Engineer: The target is the RNA polymerase sigma-70 region 4 domain-containing protein from Eubacteriales: MTKQELKEYYWIRRNITKSEQRLIELETAATKITAQLKNKHDAIMGQGNTSDKVGNTVADMELVRDEMTEQIKRSYAVLAKLEKAIEELPAREGYLIRSRYIELLSWEQIAVDMNYSWKQIHRIHAEALHQLQ

The starting nanobody, numbered sequentially, is: QVQLQESGGGLVQPGGSLRLSCAASGTNFGSSWMGWYRQAPGKERELVASILRVGVAYYAESVEGRFTISRDNVKNTLYLQMNSLKPEDTAMYYCRDYDRGSWGQGTQVTVSS

A model of the two together, with the target as the first chain:
């Protein structure tokens, strides 16, 4: 298992976070368009353009929700694979790999948590990567 | 400092219902991704359901249609409504905060005649 494969869970989680932010932005935009429609309703409008914007925004929200569902499903497959690989490691190395690649802690936090120096943490990490090959 | 505390487990007959709760203390429930896991004796801990802050949920195939995950972001509480319970649902149920990697201590659910 390569370092790139170990980071796959990290990237999926970041993509889910971005999709969540995108959904919030679309919900905000839809609310703003709806408020504009209410105000223009009092002023009498015959334009279909605003209905197209609401429809497009709702369609975009559905696409983002579908993408998020697929990313969530993929994340559990990737997590299960990563956890199986970690089970093959000695307890210390497994703890470090889990802390870095599942819990996404910084190297500084891991060094504090495990009570090792910076050099020792990177040596343990290199050994763990070697054993996962 | 984040603590997750599960409650609502118990003994129930097949076909019954339970509602699990997970309260987060000492922090904002602003974590975007929360979930429920379960572990039966002699088995690995497995995902049951998860939910994002925006309400997008995912369910394990074995519980889809029977269980409903929800969250109250004001009360900082995660819920699992379990209907049509089966003996196979007997397990210790754990709440998880994916953003912080935190687990609760668990609540026991036992489904037996």
């Amino acid at each position: 298992m390569t370092k790139q494969e170990l980071k796959e869970y990290y990237w999926i989680r970041r993509n889910i976070t971005k999709s969540e932010q995108r959904l919030i932005e679309l919900e905000t935009a839809a609310t703003k368009i709806t408020a504009q429609l209410k105000n223009k309703h009092d002023a009498i409008m015959g334009q279909g353009n605003t209905s197209d914007k609401v429809g497009n925004t709702v369609a975009d929200m559905e696409l983002v929700r579908d993408e998020m569902t697929e990313q969530i499903k993929r994340s559990y497959a990737v997590l299960a694979k990563l956890e199986k690989a970690i089970e093959e490691l000695p307890a210390r190395e497994g703890y470090l790999i889990r802390s870095r690649y599942i819990e996404l802690l910084s190297w500084e936090q891991i060094a504090v948590d495990m009570n090792y120096s910076w050099k020792q943490i990177h040596r343990i990490h290199a050994e763990a990567l070697h054993q996962l090959q | 400092q984040v603590q997750l505390q599960e409650s609502g487990g118990g003994l129930v007959q097949p076909g019954g219902s339970l509602r699990l709760s997970c309260a987060a203390s000492g922090t904002n429930f602003g974590s975007s991704w929360m979930g429920w896991y379960r572990q039966a004796p002699g088995k690995e801990r497995e995902l049951v359901a998860s939910i994002l802050r925006v309400g997008v949920a995912y369910y394990a195939e074995s519980v889809e249609g029977r269980f409903t995950i929800s969250r109250d972001n004001v009360k900082n509480t995660l819920y699992l409504q379990m209907n049509s319970l089966k003996p196979e649902d007997t397990a210790m149920y754990y709440c998880r905060d994916y953003d912080r990697g935190s687990w609760g201590q668990g609540t026991q659910v036992t489904v037996s005649s």

Analyst: All structures and binding effects here are computed predictions, not measurements.

Engineer: What does L52P do in the nanobody's CDR2?

Analyst: It ranks lower, so the starting sequence remains the working design. Leucine lies against target I16, M68 and I72, whereas the proline design cannot be placed reliably. Proline probably gives up hydrophobic reach and constrains the backbone.

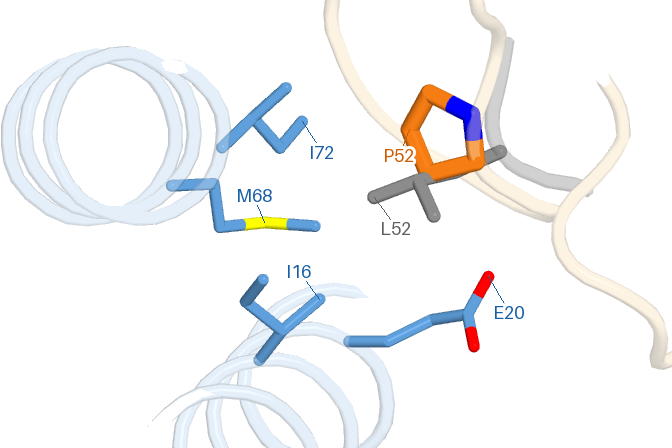
L52P laid onto the earlier pose, with the old side chain gray, the new one orange and target I16, E20, M68 and I72 blue. Dashes in these pictures mark polar contacts in a single prediction; only those that persist from model to model count as bonds in the text.

Engineer: And Y98F, in CDR3?

Analyst: This is predicted to be beneficial and becomes the working design. Tyrosine hydrogen-bonds to target Y76, rests against it, and makes a backbone hydrogen bond to R13. Phenylalanine trades these for target L79, a plausible partner for a nonpolar ring. Binder E44 also leaves the like-charged target E87.

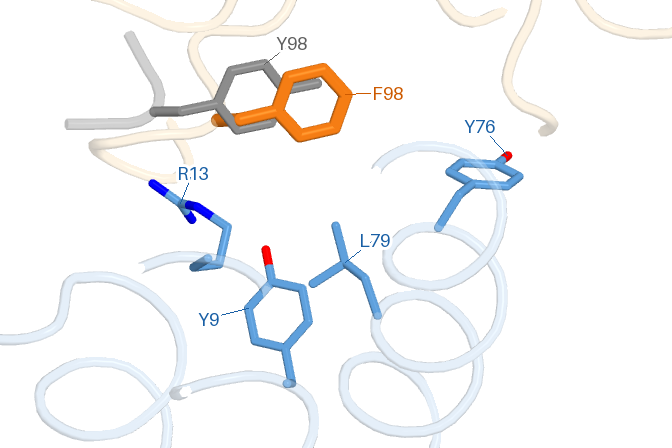
Y98F with target Y9, R13, Y76 and L79.

Engineer: What about V56I in CDR2?

Analyst: The prediction is neutral, and valine stays. It touches target R65 and M68, while isoleucine keeps only M68, so the extra carbon appears to add nothing.

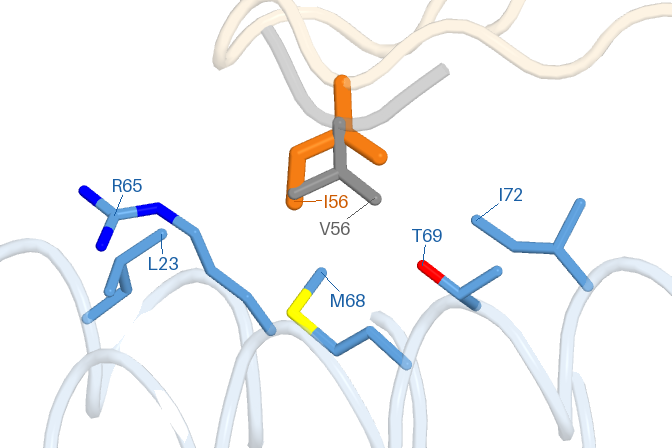
V56I with target R65, M68 and their neighbors.

Engineer: How does Y58V fare in the same loop?

Analyst: It ranks higher and is carried forward. In the working design, tyrosine contacts target I72 and K73; valine keeps these and adds T69 and Y76. A compact side chain may let the loop settle closer to the helix.

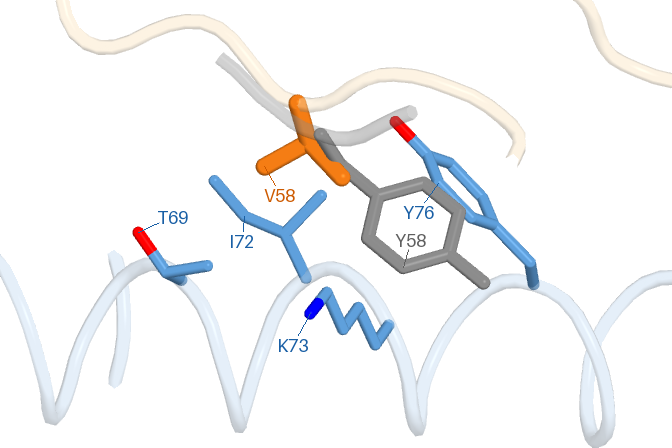
Y58V with target T69, I72, K73 and Y76.

Engineer: What happens with L52I+R96I?

Analyst: The pair is predicted to weaken binding and is dropped. Leucine 52 now meets target I16, E20 and I72, and isoleucine loses I16. In CDR3, replacing R96 removes a salt bridge to target E83 and leaves no lasting contact. Either loss could be responsible.

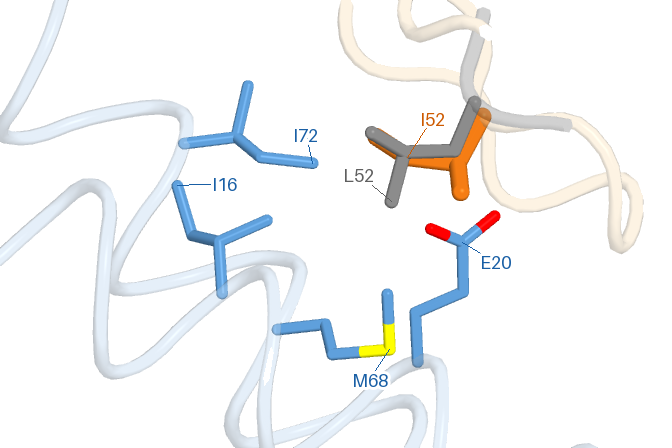
L52I with target I16, E20, M68 and I72.

Engineer: And S50N in CDR2?

Analyst: That ranks lower, so serine stays. Both residues hydrogen-bond to target Y76, but only serine also nestles against it. The larger amide probably fits less snugly.

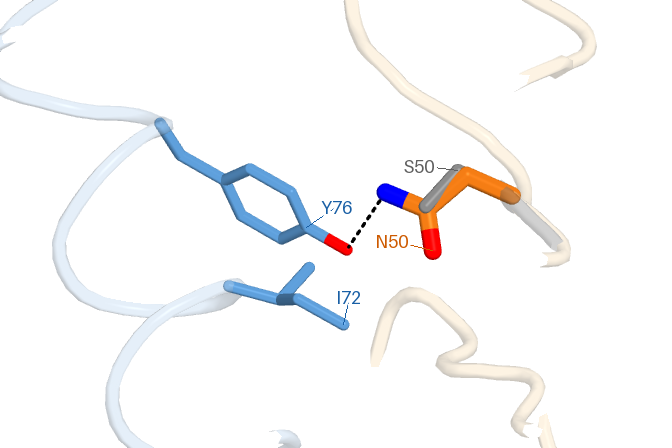
S50N with target I72 and Y76.

Engineer: What does F98W do?

Analyst: By the model, it is less likely to bind, and phenylalanine is retained. Tryptophan contacts target Y76 in place of L79, and binder L52 loses target I16. The bulkier ring may disturb the surrounding fit.

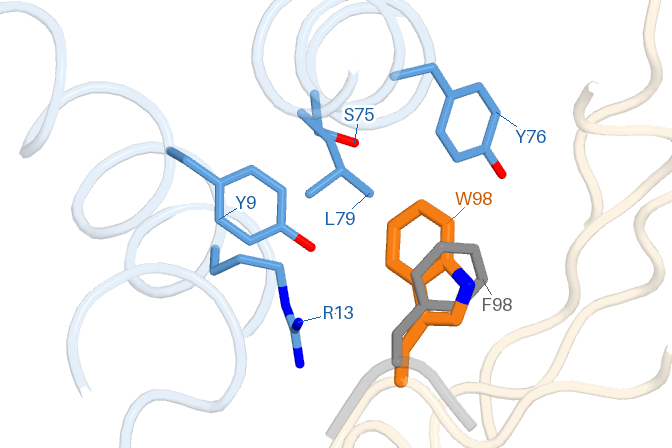
F98W with target R13, Y76, L79 and their neighbors.

Engineer: How about V58M?

Analyst: It is predicted to be deleterious, so valine remains. Methionine preserves the contacts with target I72, K73 and Y76 but misses T69. Together with the tyrosine result, this suggests a preference for a short, branched side chain.

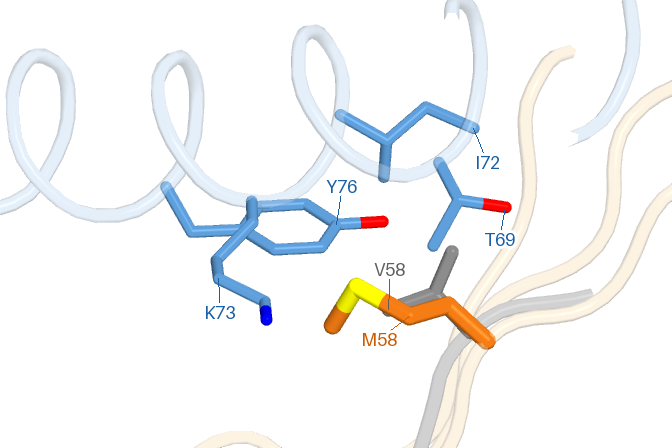
V58M with target T69, I72, K73 and Y76.

Engineer: What about W33I, in CDR1?

Analyst: It ranks far lower and is discarded. Tryptophan spans target R13, I16, I72 and Y76, bridging two helices. With isoleucine the model finds no dependable arrangement, presumably because it cannot cover that broad surface.

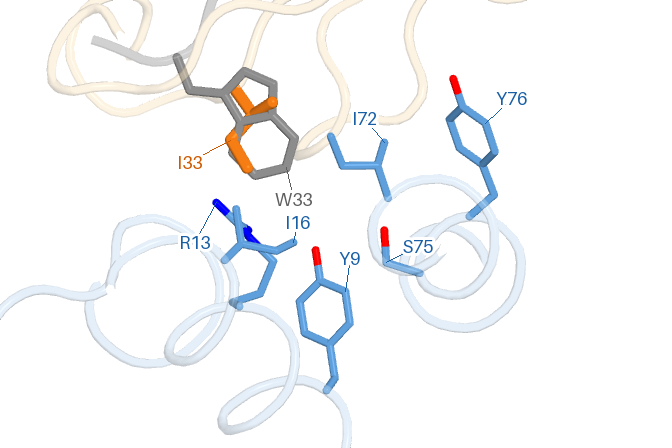
W33I with target R13, I16, I72, Y76 and their neighbors.

Engineer: And D99N in CDR3?

Analyst: This is predicted to strengthen binding and joins the working design. Aspartate forms a salt bridge with target R13, while asparagine only grazes R13, I102 and E103. The contacts do not explain the gain, though removing a negative charge near E103 might help.

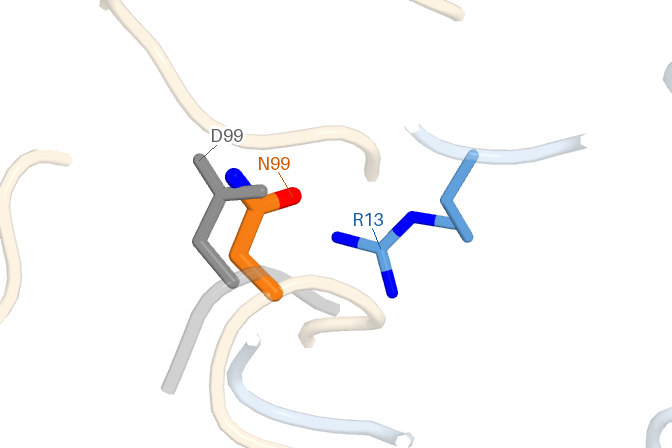
D99N with target R13.

Engineer: What comes of R96I+G101N, both in CDR3?

Analyst: The design ranks lower, and neither mutation is kept. Losing R96 removes its salt bridge to target E83, along with its proximity to the like-charged target R98. Glycine 101 only brushes target R98 and I102, whereas asparagine hydrogen-bonds to R13.

The binder also shifts. Its W33 gains target I16 and its R45 pairs with E83, but its E44 approaches the like-charged E87. Binder W33, V56 and F98 lose target I72, M68 and L79, respectively. That lost packing may outweigh the gains, though neither mutation can be blamed alone.

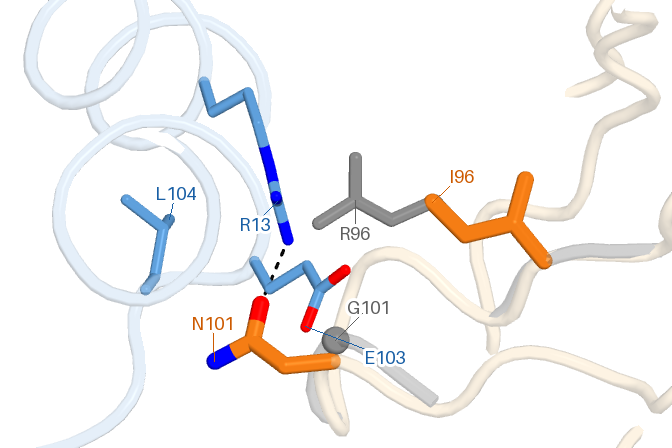
R96I+G101N, with the old binder laid onto the new pose, beside target R13, E103 and L104.

Engineer: What does L52K do?

Analyst: It is predicted to weaken binding greatly, so leucine stays. Lysine forms a salt bridge with target E20 and touches M68, but gives up I16 and I72. Binder R53 also loses its packing and salt bridge with E20. The charge seems to displace an existing pairing while sacrificing hydrophobic contact.

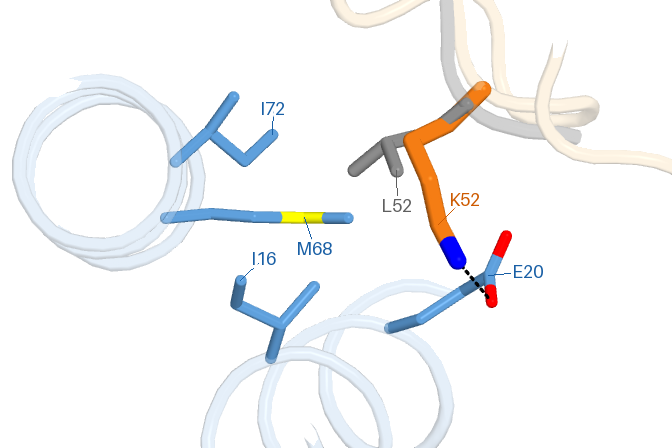
L52K with target I16, E20, M68 and I72.

Engineer: And L52F+G101D?

Analyst: Together they rank higher, giving a new working design. Phenylalanine keeps target I16 and I72 and exchanges E20 for M68, an all-hydrophobic set suited to its ring. Where glycine made only glancing contact, aspartate forms a salt bridge with target R98 and lies against I102 and E103, despite the like-charged E83 nearby.

Binder S32 gains a hydrogen bond to target E20, while binder R53 loses its hold on E20 and W33 loses target I72. The credit cannot be divided between the mutations.

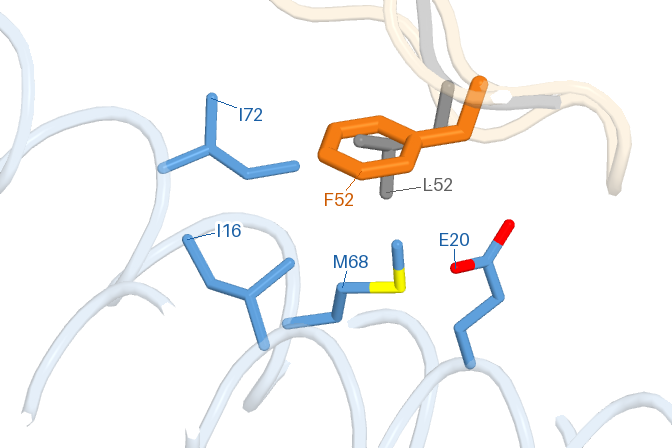
L52F with target I16, E20, M68 and I72.

Engineer: How does F98K+D101L fare?

Analyst: By the model, it is much less likely to bind, and both are dropped. Lysine merely skims target L79 and I102, where phenylalanine sat against L79. Leucine keeps target I102 but loses E103 and the salt bridge to target R98. Binder N99 gains a hydrogen bond to target R13, but binder S32 and V54 lose target E20 and L23. Either mutation, or both, could account for the decline.

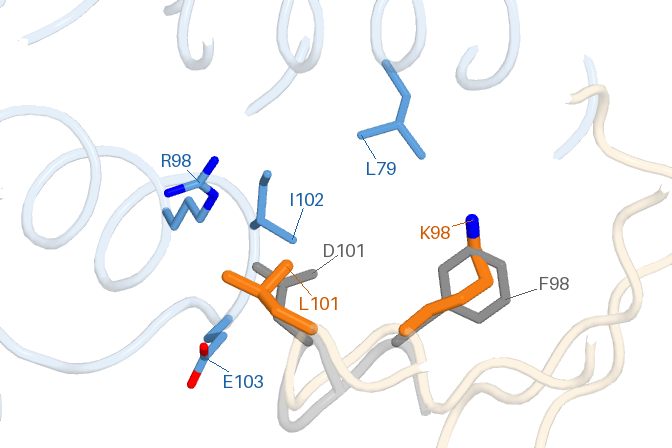
F98K+D101L with target L79, R98, I102 and E103.

Engineer: What about D101E?

Analyst: It ranks lower, so aspartate stays. Glutamate keeps the salt bridge to target R98, leans against it and avoids E83, but loses I102 and E103. Binder W33 gains target Y76 and N99 hydrogen-bonds to target R13, evidently without compensating. With the charge unchanged, side-chain length seems to matter.

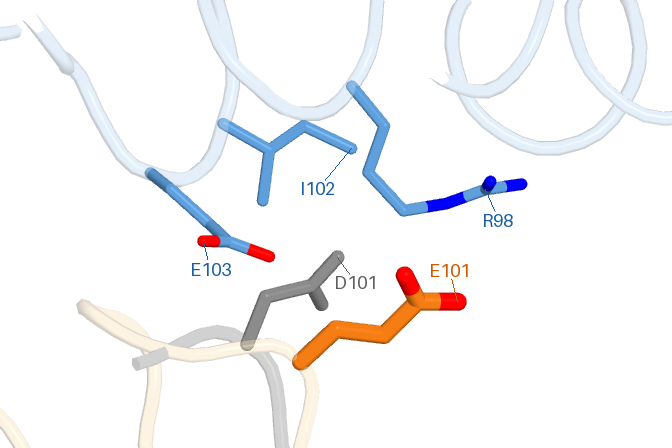
D101E with target R98, I102 and E103.

Engineer: Which design is best overall?

Analyst: L52F+Y58V+Y98F+D99N+G101D ranks far higher than the start, and its interface is predicted with confidence: QVQLQESGGGLVQPGGSLRLSCAASGTNFGSSWMGWYRQAPGKERELVASIFRVGVAVYAESVEGRFTISRDNVKNTLYLQMNSLKPEDTAMYYCRDFNRDSWGQGTQVTVSS

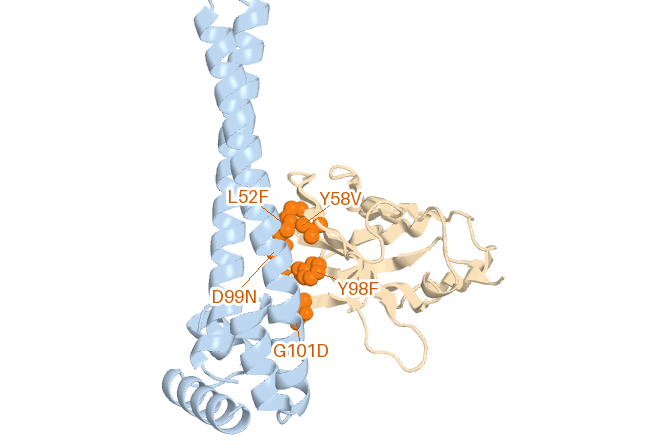
The final complex, with the target pale blue, the binder pale orange and the side chains that differ from the start as orange spheres.

Engineer: What does this target want from a binder?

Analyst: The predictions favor well-fitted hydrophobic side chains along its helices. In CDR2, that means F52 against target I16, M68 and I72, flanked by V54 and V56, with a compact V58 against target T69, I72, K73 and Y76. Binder W33 supplies a broad ring by target R13, and binder F98 a nonpolar ring against target L79.

The favored polar residues are a small S50 hydrogen-bonding to target Y76, a neutral N99, and a short, acidic D101 facing target R98. Binder R96, paired with target E83, also looks worth keeping, although it is never changed alone.

The predictions discourage proline or lysine at binder position 52, isoleucine at 33, and larger replacements for S50, V58, F98 or D101. They also argue against gaining a salt bridge at the expense of hydrophobic packing.